# Side-chain changes in a nanobody against a herring-family eotaxin-like protein

The target was eotaxin-like isoform X1 from Clupeidae, possibly a single domain of it.

Target sequence: MILEKTKQVLILTLLVLLSGWVNCQAGKFRRPTKVSTQCCTKVSNAVIRNITEAKPQSALAPCVEAILFITNDGKKFCTNPKARWVKGALKALIMATRLEVDTTSP

Starting nanobody, with both chains numbered sequentially: EVQLVESGGGLVQPGGSLRLSCAASGFTVSDYNMAWFRQAPGKEREGVSGIIFKYDITYYADSVKGRFTISSDNAKNTVYLQMNSLRPEDTAVYYCARQDPDSFKAFDEKAYDYWGKGTLVTVSS

Modelled complex:
């Protein structure tokens, strides 16, 4: 009776710990960082048009230093931050965001 | 403790020049994005200029472009605003502000986490 209840408590405790362990790993930038789904592992110098958003990415293996550009049709591009056109594109994006705020809020 | 201290404000005649300084402590300016804002009497605070050190980008509000220059001396942990060809409409309290380096939301006040107390610039005959 007591040994069987102890087994049940251990099994329930293991299940709770496993659930917490999975939640911790999923929610805290821990080990299961998948290369193919979460970050840029390669970059291109190709010019990207119709950019609406930029997200910088620091180098942290397997991820490389990149700028993730997002276009108006939702496509995402991993771009080399050192490409000559990138600085101008970032500046233009920054200024476009400011102009929209000014025009909507007298 | 993070602090931003503006200085260099004062009274200047139209067409004159001033250089504002923003001395930072508690962090390294080149690790962040920095900007200048201003607030004229009876108006909402507006962005003036900013610098993104990571990508070597400087940017300006259209009203000051060509007249104002943002710069830094990273050895002194200080950001500057050189203001030339000053006009009466440039009269305002000027604020220095810090933004997280992973943000590209220029001139959005909510995107800046620390602010100085400001320095008054008066452009008047």
């Amino acid at each position: 009776m007591i040994l069987e209840k102890t087994k049940q408590v251990l099994i329930l405790t293991l299940l709770v710990l496993l659930s917490g362990w999975v939640n911790c790993q999923a929610g805290k930038f821990r080990r299961p960082t998948k290369v193919s789904t979460q970050c840029c592992t390669k970059v291109s110098n190709a010019v990207i048009r119709n950019i609406t958003e930029a997200k910088p990415q620091s180098a942290l293996a397997p991820c490389v230093e990149a700028i993730l550009f997002i276009t108006n049709d939702g496509k995402k591009f991993c771009t080399n931050p050192k490409a000559r056109w990138v600085k101008g594109a970032l500046k233009a994006l920054i200024m476009a965001t400011r102009l929209e705020v000014d025009t909507t809020s007298p | 403790e993070v602090q931003l201290v503006e200085s260099g404000g004062g009274l200047v005649q139209p067409g004159g020049s001033l250089r504002l300084s923003c001395a930072a402590s508690g962090f390294t300016v080149s690790d962040y994005n920095m900007a200048w804002f201003r607030q004229a009497p009876g108006k909402e605070r507006e962005g003036v200029s900013g610098i993104i050190f990571k990508y070597d980008i400087t940017y300006y509000a259209d009203s000051v472009k060509g007249r104002f220059t943002i710069s830094s001396d990273n050895a002194k942990n200080t950001v500057y605003l050189q203001m030339n060809s000053l006009r009466p409409e440039d009269t305002a309290v000027y604020y220095c502000a810090r933004q997280d380096p992973d943000s590209f939301k220029a001139f959005d006040e909510k995107a800046y986490d620390y602010w100085g107390k400001g320095t008054l610039v008066t452009v008047s005959s």

Every structure and binding change you will meet here was computed by a prediction model, and none was measured.

## Threonine in place of Ile52, valine in place of Ile57, asparagine in place of Asp108

My guess from the prediction was that these three binder changes weakened binding. The model could not place the variant with confidence, so the starting design remained the parent, our best so far.

In the binder's CDR2 loop, Ile52 had rested on the target's Ile94, and Ile57 on Lys87, Leu90 and Lys91 of the same helix. Asp108, in CDR3, had no regular partner. Shortening two hydrophobic side chains may have loosened the hold on that helix.

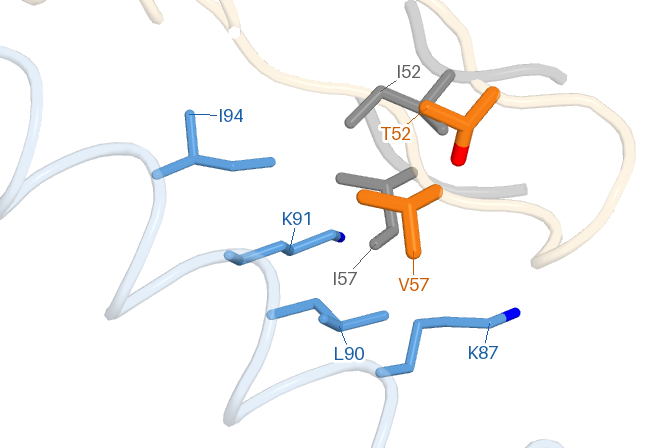
Valine in place of Ile57 and threonine in place of Ile52 near target Lys87, Leu90, Lys91 and Ile94, with old side chains gray, new ones orange and target residues blue. In every panel, a dashed line is a polar contact in that particular model; the text counts only contacts that most of the models share.

## Methionine in place of Ala106

Following this CDR3 change, the binder was predicted to bind more strongly, and the variant became the parent.

Like alanine, methionine lay against the target's Ile94, so the differences were around it. The binder's Phe104 gained contact with Ile67 and its Phe107 with Ile94, while its Ile52 and Asp102 eased away from the target. The longer, flexible side chain probably helped CDR3 settle onto a hydrophobic surface.

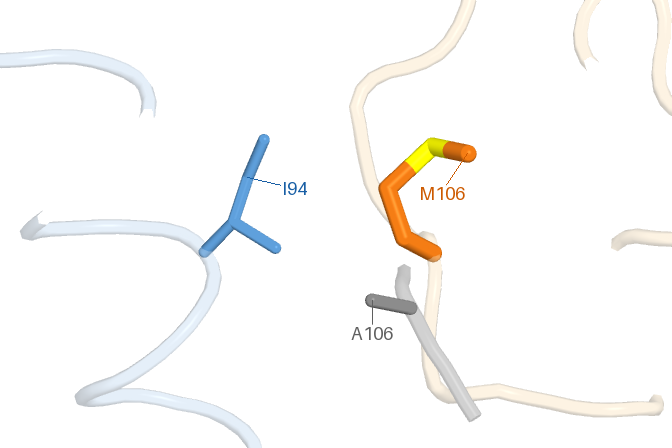
Methionine in place of Ala106, beside target Ile94.

## Leucine in place of Tyr59 and of Ser103

For this pair, the computed call was weaker binding, and the parent stayed.

In CDR2, Leu59 kept tyrosine's contact with the target's Ile94 and added Lys91. In CDR3, serine had grazed the target's Pro56, but leucine found no lasting partner. The binder's Phe104 also lost Ile67, which may have been the cost, though we cannot say which change caused it.

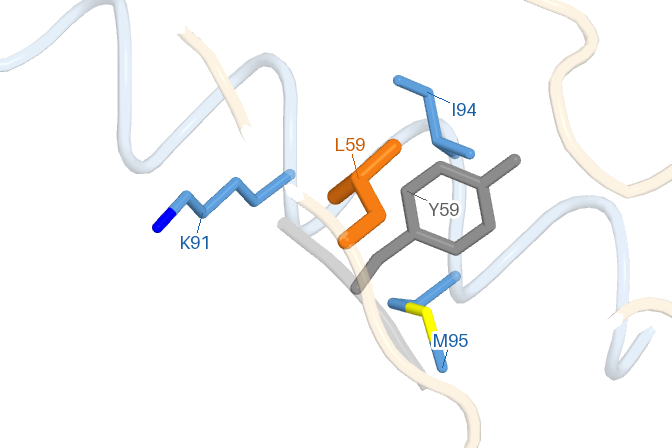
Leucine in place of Tyr59, with target Lys91, Ile94 and Met95.

## Serine in place of Thr58, glutamate in place of Ser103, isoleucine in place of Phe107

Under these changes, predicted affinity fell sharply, and no reliable pose emerged. The parent was kept.

The binder's Thr58 had hydrogen-bonded to the target's Lys91 through backbone, which serine could in principle preserve. Likelier culprits were the new charge near the target's Pro56 and the loss of the Phe107 ring, which had covered Ile94, Met95 and Arg98.

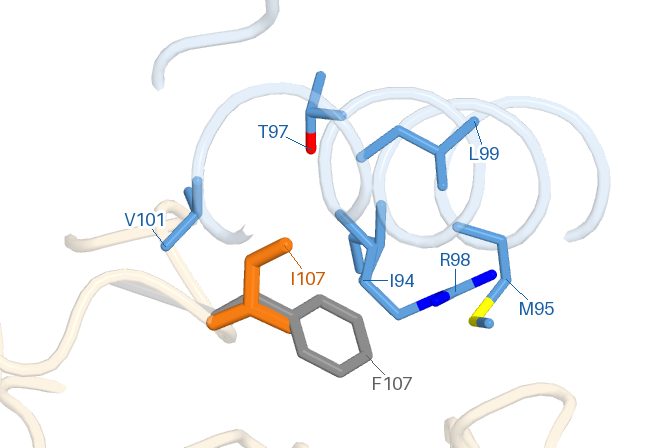
Isoleucine in place of Phe107, laid onto the parent's pose, with target Ile94, Met95, Thr97, Arg98, Leu99 and Val101.

## Threonine in place of Ile52, valine in place of Ile57, histidine in place of Lys110

I expected from the model that this trio weakened binding greatly. It gave no trustworthy pose and was dropped.

The binder's Lys110 had no consistent target contact, and Ile52 now only brushed the target's Ile94. Still, the same CDR2 pair had accompanied a loss twice, which suggested that at least one of those isoleucines supported the loop or its packing.

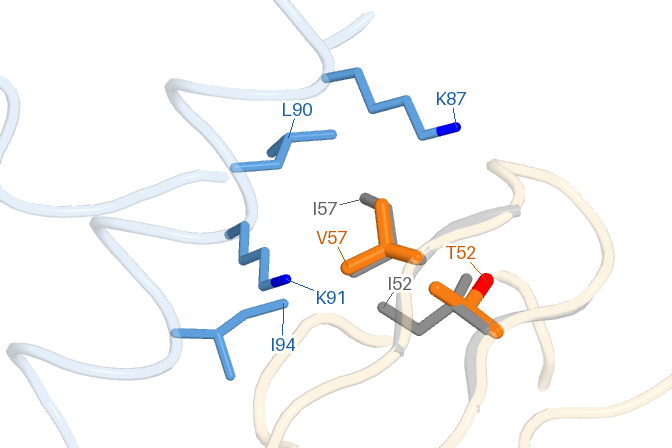
Valine in place of Ile57 and threonine in place of Ile52, laid onto the parent's pose, with target Lys87, Leu90, Lys91 and Ile94.

## Isoleucine in place of Tyr59 and of Pro101, glutamine in place of Phe104

With these changes, modelled binding was far weaker and the pose uncertain, so the parent stood.

The binder's Phe104 had bridged the target's strand residues Ala54, Lys55, Pro56 and Ile67 to Leu90 on the helix. A polar amide seemed ill suited to that largely hydrophobic site. But the variant also gave up a ring at 59 and a loop-stiffening proline, so the blame could not be assigned.

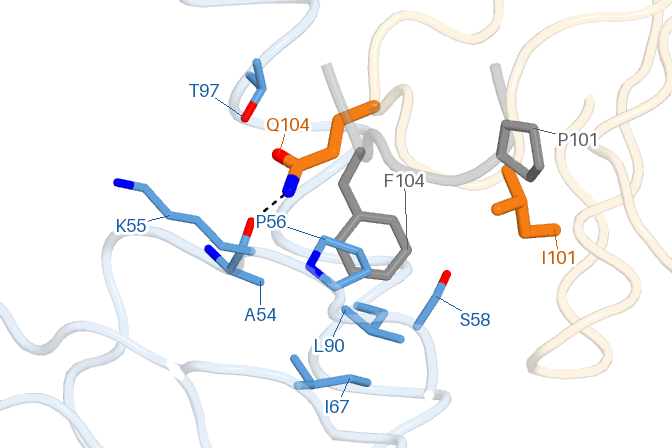
Glutamine in place of Phe104 and isoleucine in place of Pro101, with target Ala54, Lys55, Pro56, Ser58, Ile67, Leu90 and Thr97.

## Leucine in place of Phe107

The prediction for this single change was weaker binding, and it was not kept.

Leucine still reached the target's Ile94 and Arg98 but missed Met95. Being hydrophobic was apparently not enough here, and the flat ring seemed to span the helix better.

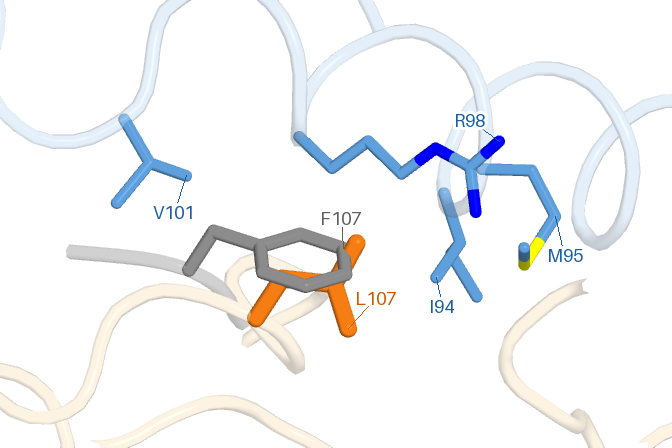
Leucine in place of Phe107, with target Ile94, Met95, Arg98 and Val101.

## Valine in place of Ile57, asparagine in place of Asp108

Under this pair, computed affinity rose, and we had a new parent.

Valine retained the target's Lys87, Leu90 and Lys91, although the binder's Asp56 lost its backbone hydrogen bond to Lys87. Asn108 just touched the target's Asp102. Removing a negative charge there might have helped, but the contacts did not really explain the gain. Since Val57 was tolerated here, suspicion for the earlier losses shifted toward Thr52.

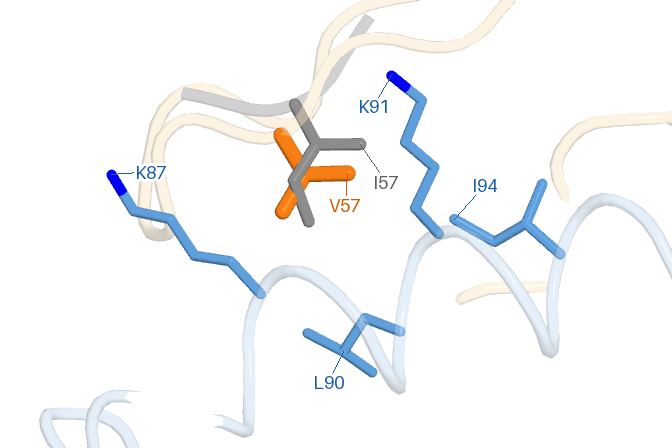
Valine in place of Ile57, with target Lys87, Leu90, Lys91 and Ile94.

## Arginine in place of Tyr59

My reading of the prediction was that arginine weakened binding severely. The model found no convincing pose, and the parent remained.

Tyrosine had lain across the target's Ile94 and Met95. A positive charge probably suited neither that hydrophobic pair nor the target's nearby Lys91.

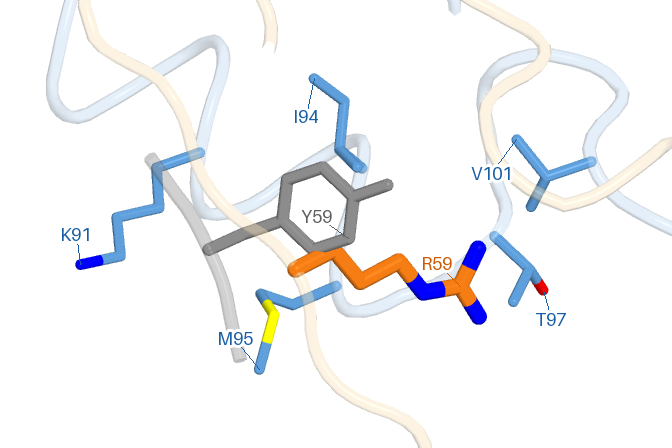
Arginine in place of Tyr59, with target Lys91, Ile94, Met95, Thr97 and Val101.

## Threonine in place of Phe104, tyrosine in place of Met106, alanine in place of Asn108

Following these CDR3 changes, the binder was expected to bind far more weakly. It had no dependable pose and was set aside.

Threonine was presumably too short to bridge the target's strands and helix, while a rigid tyrosine may have crowded the target's Ile94. Either could have been responsible.

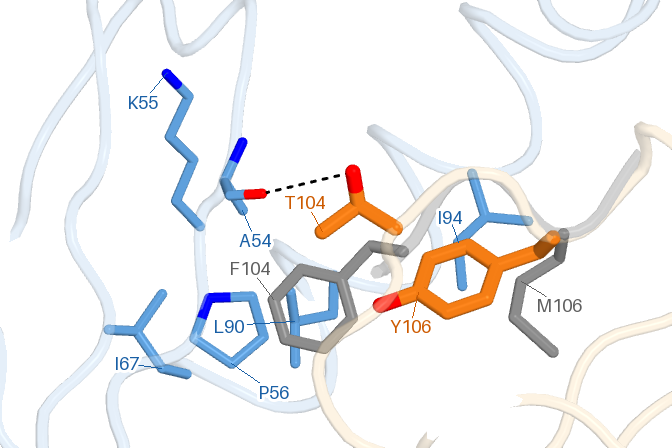
Threonine in place of Phe104 and tyrosine in place of Met106, with target Ala54, Lys55, Pro56, Ile67, Leu90 and Ile94.

## Tyrosine in place of Lys54, proline in place of Ser103

Here the computed verdict was much weaker binding, with the placement in doubt. The parent carried on.

The binder's Lys54, in CDR2, had formed a salt bridge with Glu65 on a target loop, which tyrosine could not replace. Proline may also have distorted the binder's backbone just before Phe104.

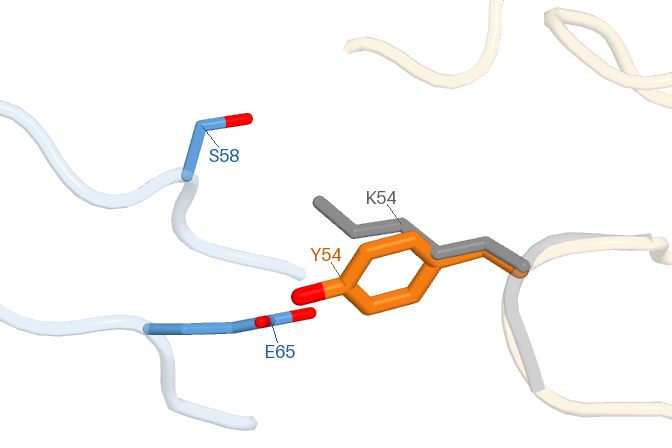
Tyrosine in place of Lys54, laid onto the parent's pose, with target Ser58 and Glu65.

## Tyrosine in place of Asp56

Under this CDR2 change, predicted affinity dropped steeply, and we stayed with the parent.

Aspartate had made a salt bridge with the target's Lys87, which tyrosine merely skimmed. The binder's Tyr55 gained contact with the target's Pro56, and Asn108 with Val101, but that extra packing apparently could not make up for the charge pair.

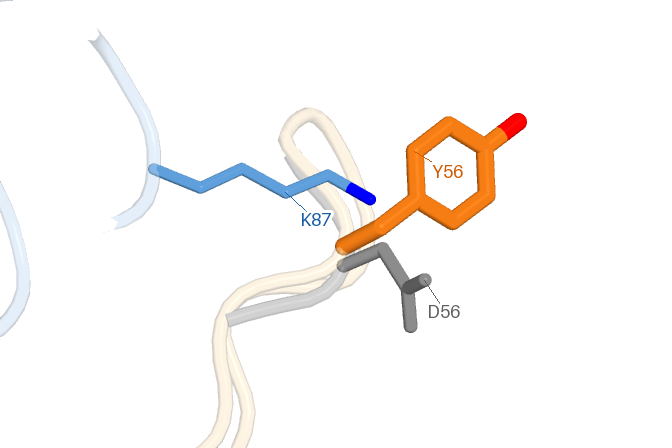
Tyrosine in place of Asp56, beside target Lys87.

## Leucine in place of Tyr55, lysine in place of Thr58, tryptophan in place of Tyr59

My guess, going by the model, was that these CDR2 changes weakened binding badly. No pose was convincing, and none of them was kept.

The binder's Tyr55 had nestled against the target's Ile67, Pro81 and Leu90. Losing that ring, putting a lysine near the target's Lys91 and enlarging the side chain over Ile94 were all plausible costs.

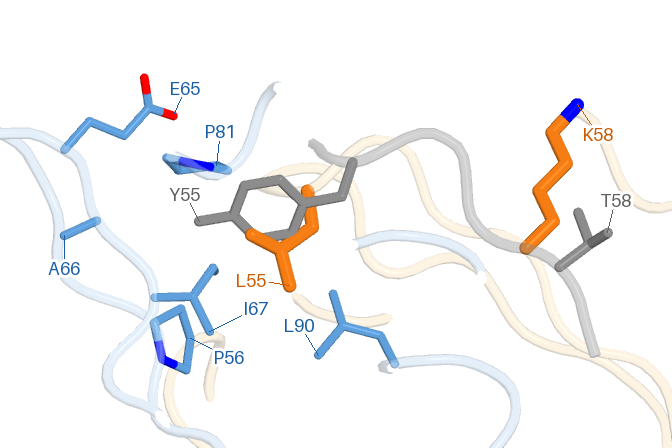
Leucine in place of Tyr55 and lysine in place of Thr58, with target Pro56, Glu65, Ala66, Ile67, Pro81 and Leu90.

## Valine in place of Tyr55, methionine in place of Phe104, arginine in place of Asn108

After these changes, predicted binding was far weaker and the pose unresolved, leaving the parent in place.

Both binder rings touching the target's Ile67 and Leu90 had gone at once. Their replacements were hydrophobic but perhaps the wrong shape, and the added positive charge could also have contributed.

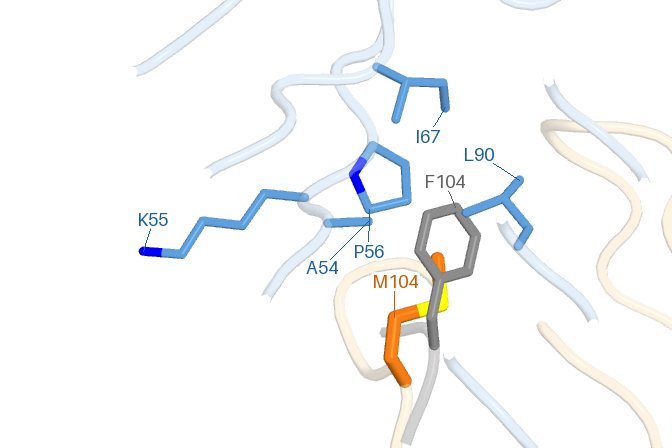
Methionine in place of Phe104, with target Ala54, Lys55, Pro56, Ile67 and Leu90.

## Tryptophan in place of Phe104 and of Phe107

The model's call on this pair was weaker binding, so the parent held.

Trp104 kept the old contacts except the target's Lys55. Trp107 gained a hydrogen bond to the target's Ile94 backbone but lost Met95, as did the binder's Tyr59. The target's Arg98 switched its salt bridge from the binder's Asp62 to Glu46. The bigger rings seemed to be accommodated, but with a poorer fit.

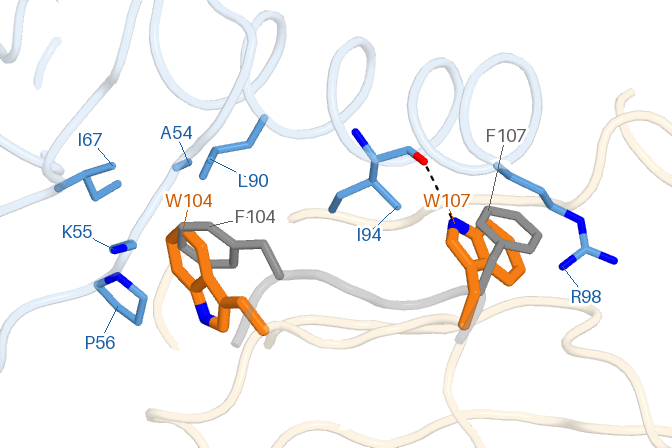
Tryptophan in place of Phe104 and Phe107, with target Ala54, Lys55, Pro56, Ile67, Leu90, Ile94 and Arg98.

## Isoleucine in place of Val57, proline in place of Asp102, aspartate in place of Asn108

Under these changes, modelled affinity moved upward, and the variant took over as parent.

The binder's Pro102 packed against the target's Pro56, which aspartate had only grazed. The binder's Asp56 regained its backbone hydrogen bond to Lys87, although Ile57 lost Lys91, Tyr55 lost Leu90 and Tyr59 lost Met95. Asp108 lightly touched the target's Val101.

Notice that two changes restored starting residues, so only proline separated this design from the earlier, lower-ranked Met106 parent. It probably supplied a nonpolar contact and stiffened CDR3.

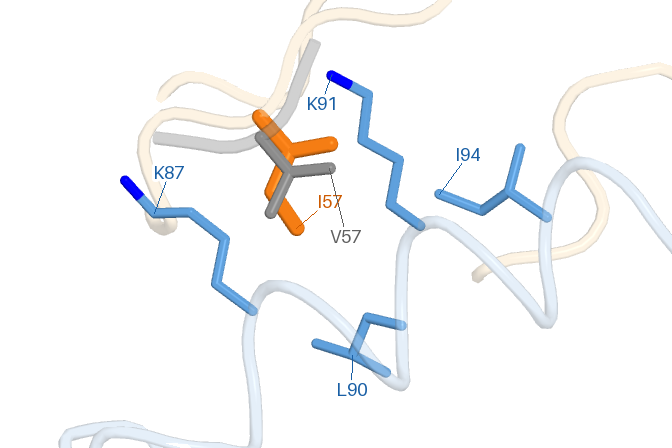
Isoleucine in place of Val57, with target Lys87, Leu90, Lys91 and Ile94.

## Serine in place of Tyr55

I took the prediction to mean that serine weakened binding greatly, and the parent was retained.

Tyrosine had leaned on the target's Ile67 and Pro81, whereas serine hardly reached Pro81 and Lys87. The binder shifted, and its Lys54 lost the salt bridge to Glu65. The ring seemed to hold this end of CDR2 in position.

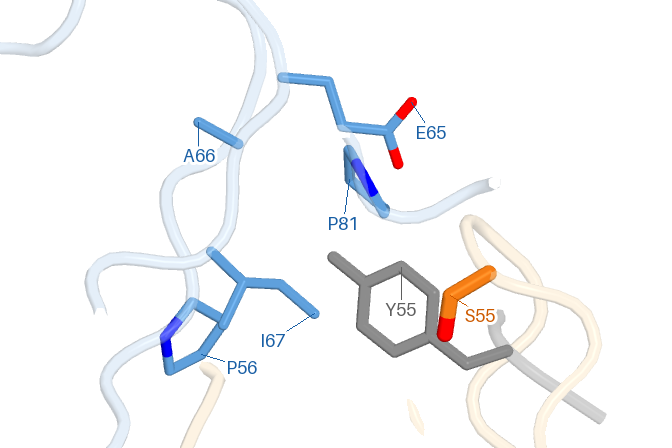
Serine in place of Tyr55, with target Pro56, Glu65, Ala66, Ile67 and Pro81.

## The design we ended with

The best design differed from the start only by proline in place of Asp102 and methionine in place of Ala106. It was predicted to bind far better, with a confidently modelled interface.

Final sequence: EVQLVESGGGLVQPGGSLRLSCAASGFTVSDYNMAWFRQAPGKEREGVSGIIFKYDITYYADSVKGRFTISSDNAKNTVYLQMNSLRPEDTAVYYCARQDPPSFKMFDEKAYDYWGKGTLVTVSS

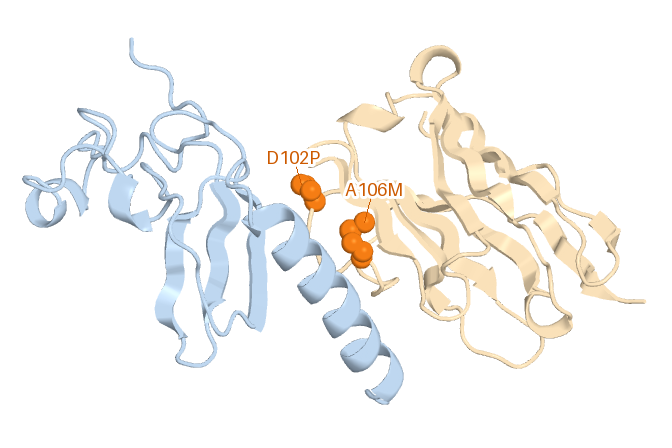
The final complex, with the target pale blue, the binder pale orange and side chains that differ from the start as orange spheres.

## What this target wanted

The predictions favored hydrophobic coverage of the target's helix and neighboring strands. On the binder, Phe104 bridged the two, Phe107 spanned Ile94, Met95 and Arg98, and Tyr55 anchored CDR2 at Ile67 and Pro81. The binder's Tyr59 and Met106 covered Ile94, its Pro102 met Pro56, and position 57 took isoleucine or valine against Lys87 and Leu90.

Around that core, they favored complementary charges: binder Asp56 with target Lys87 most clearly, along with binder Lys54 with Glu65 and framework Asp62 with Arg98.

The single changes argued against shrinking the binder's rings at 55 or 107, putting arginine at 59, or trading Asp56 for bulk. Threonine at 52 and replacements for Phe104 also looked best avoided, though they were only tested alongside other changes.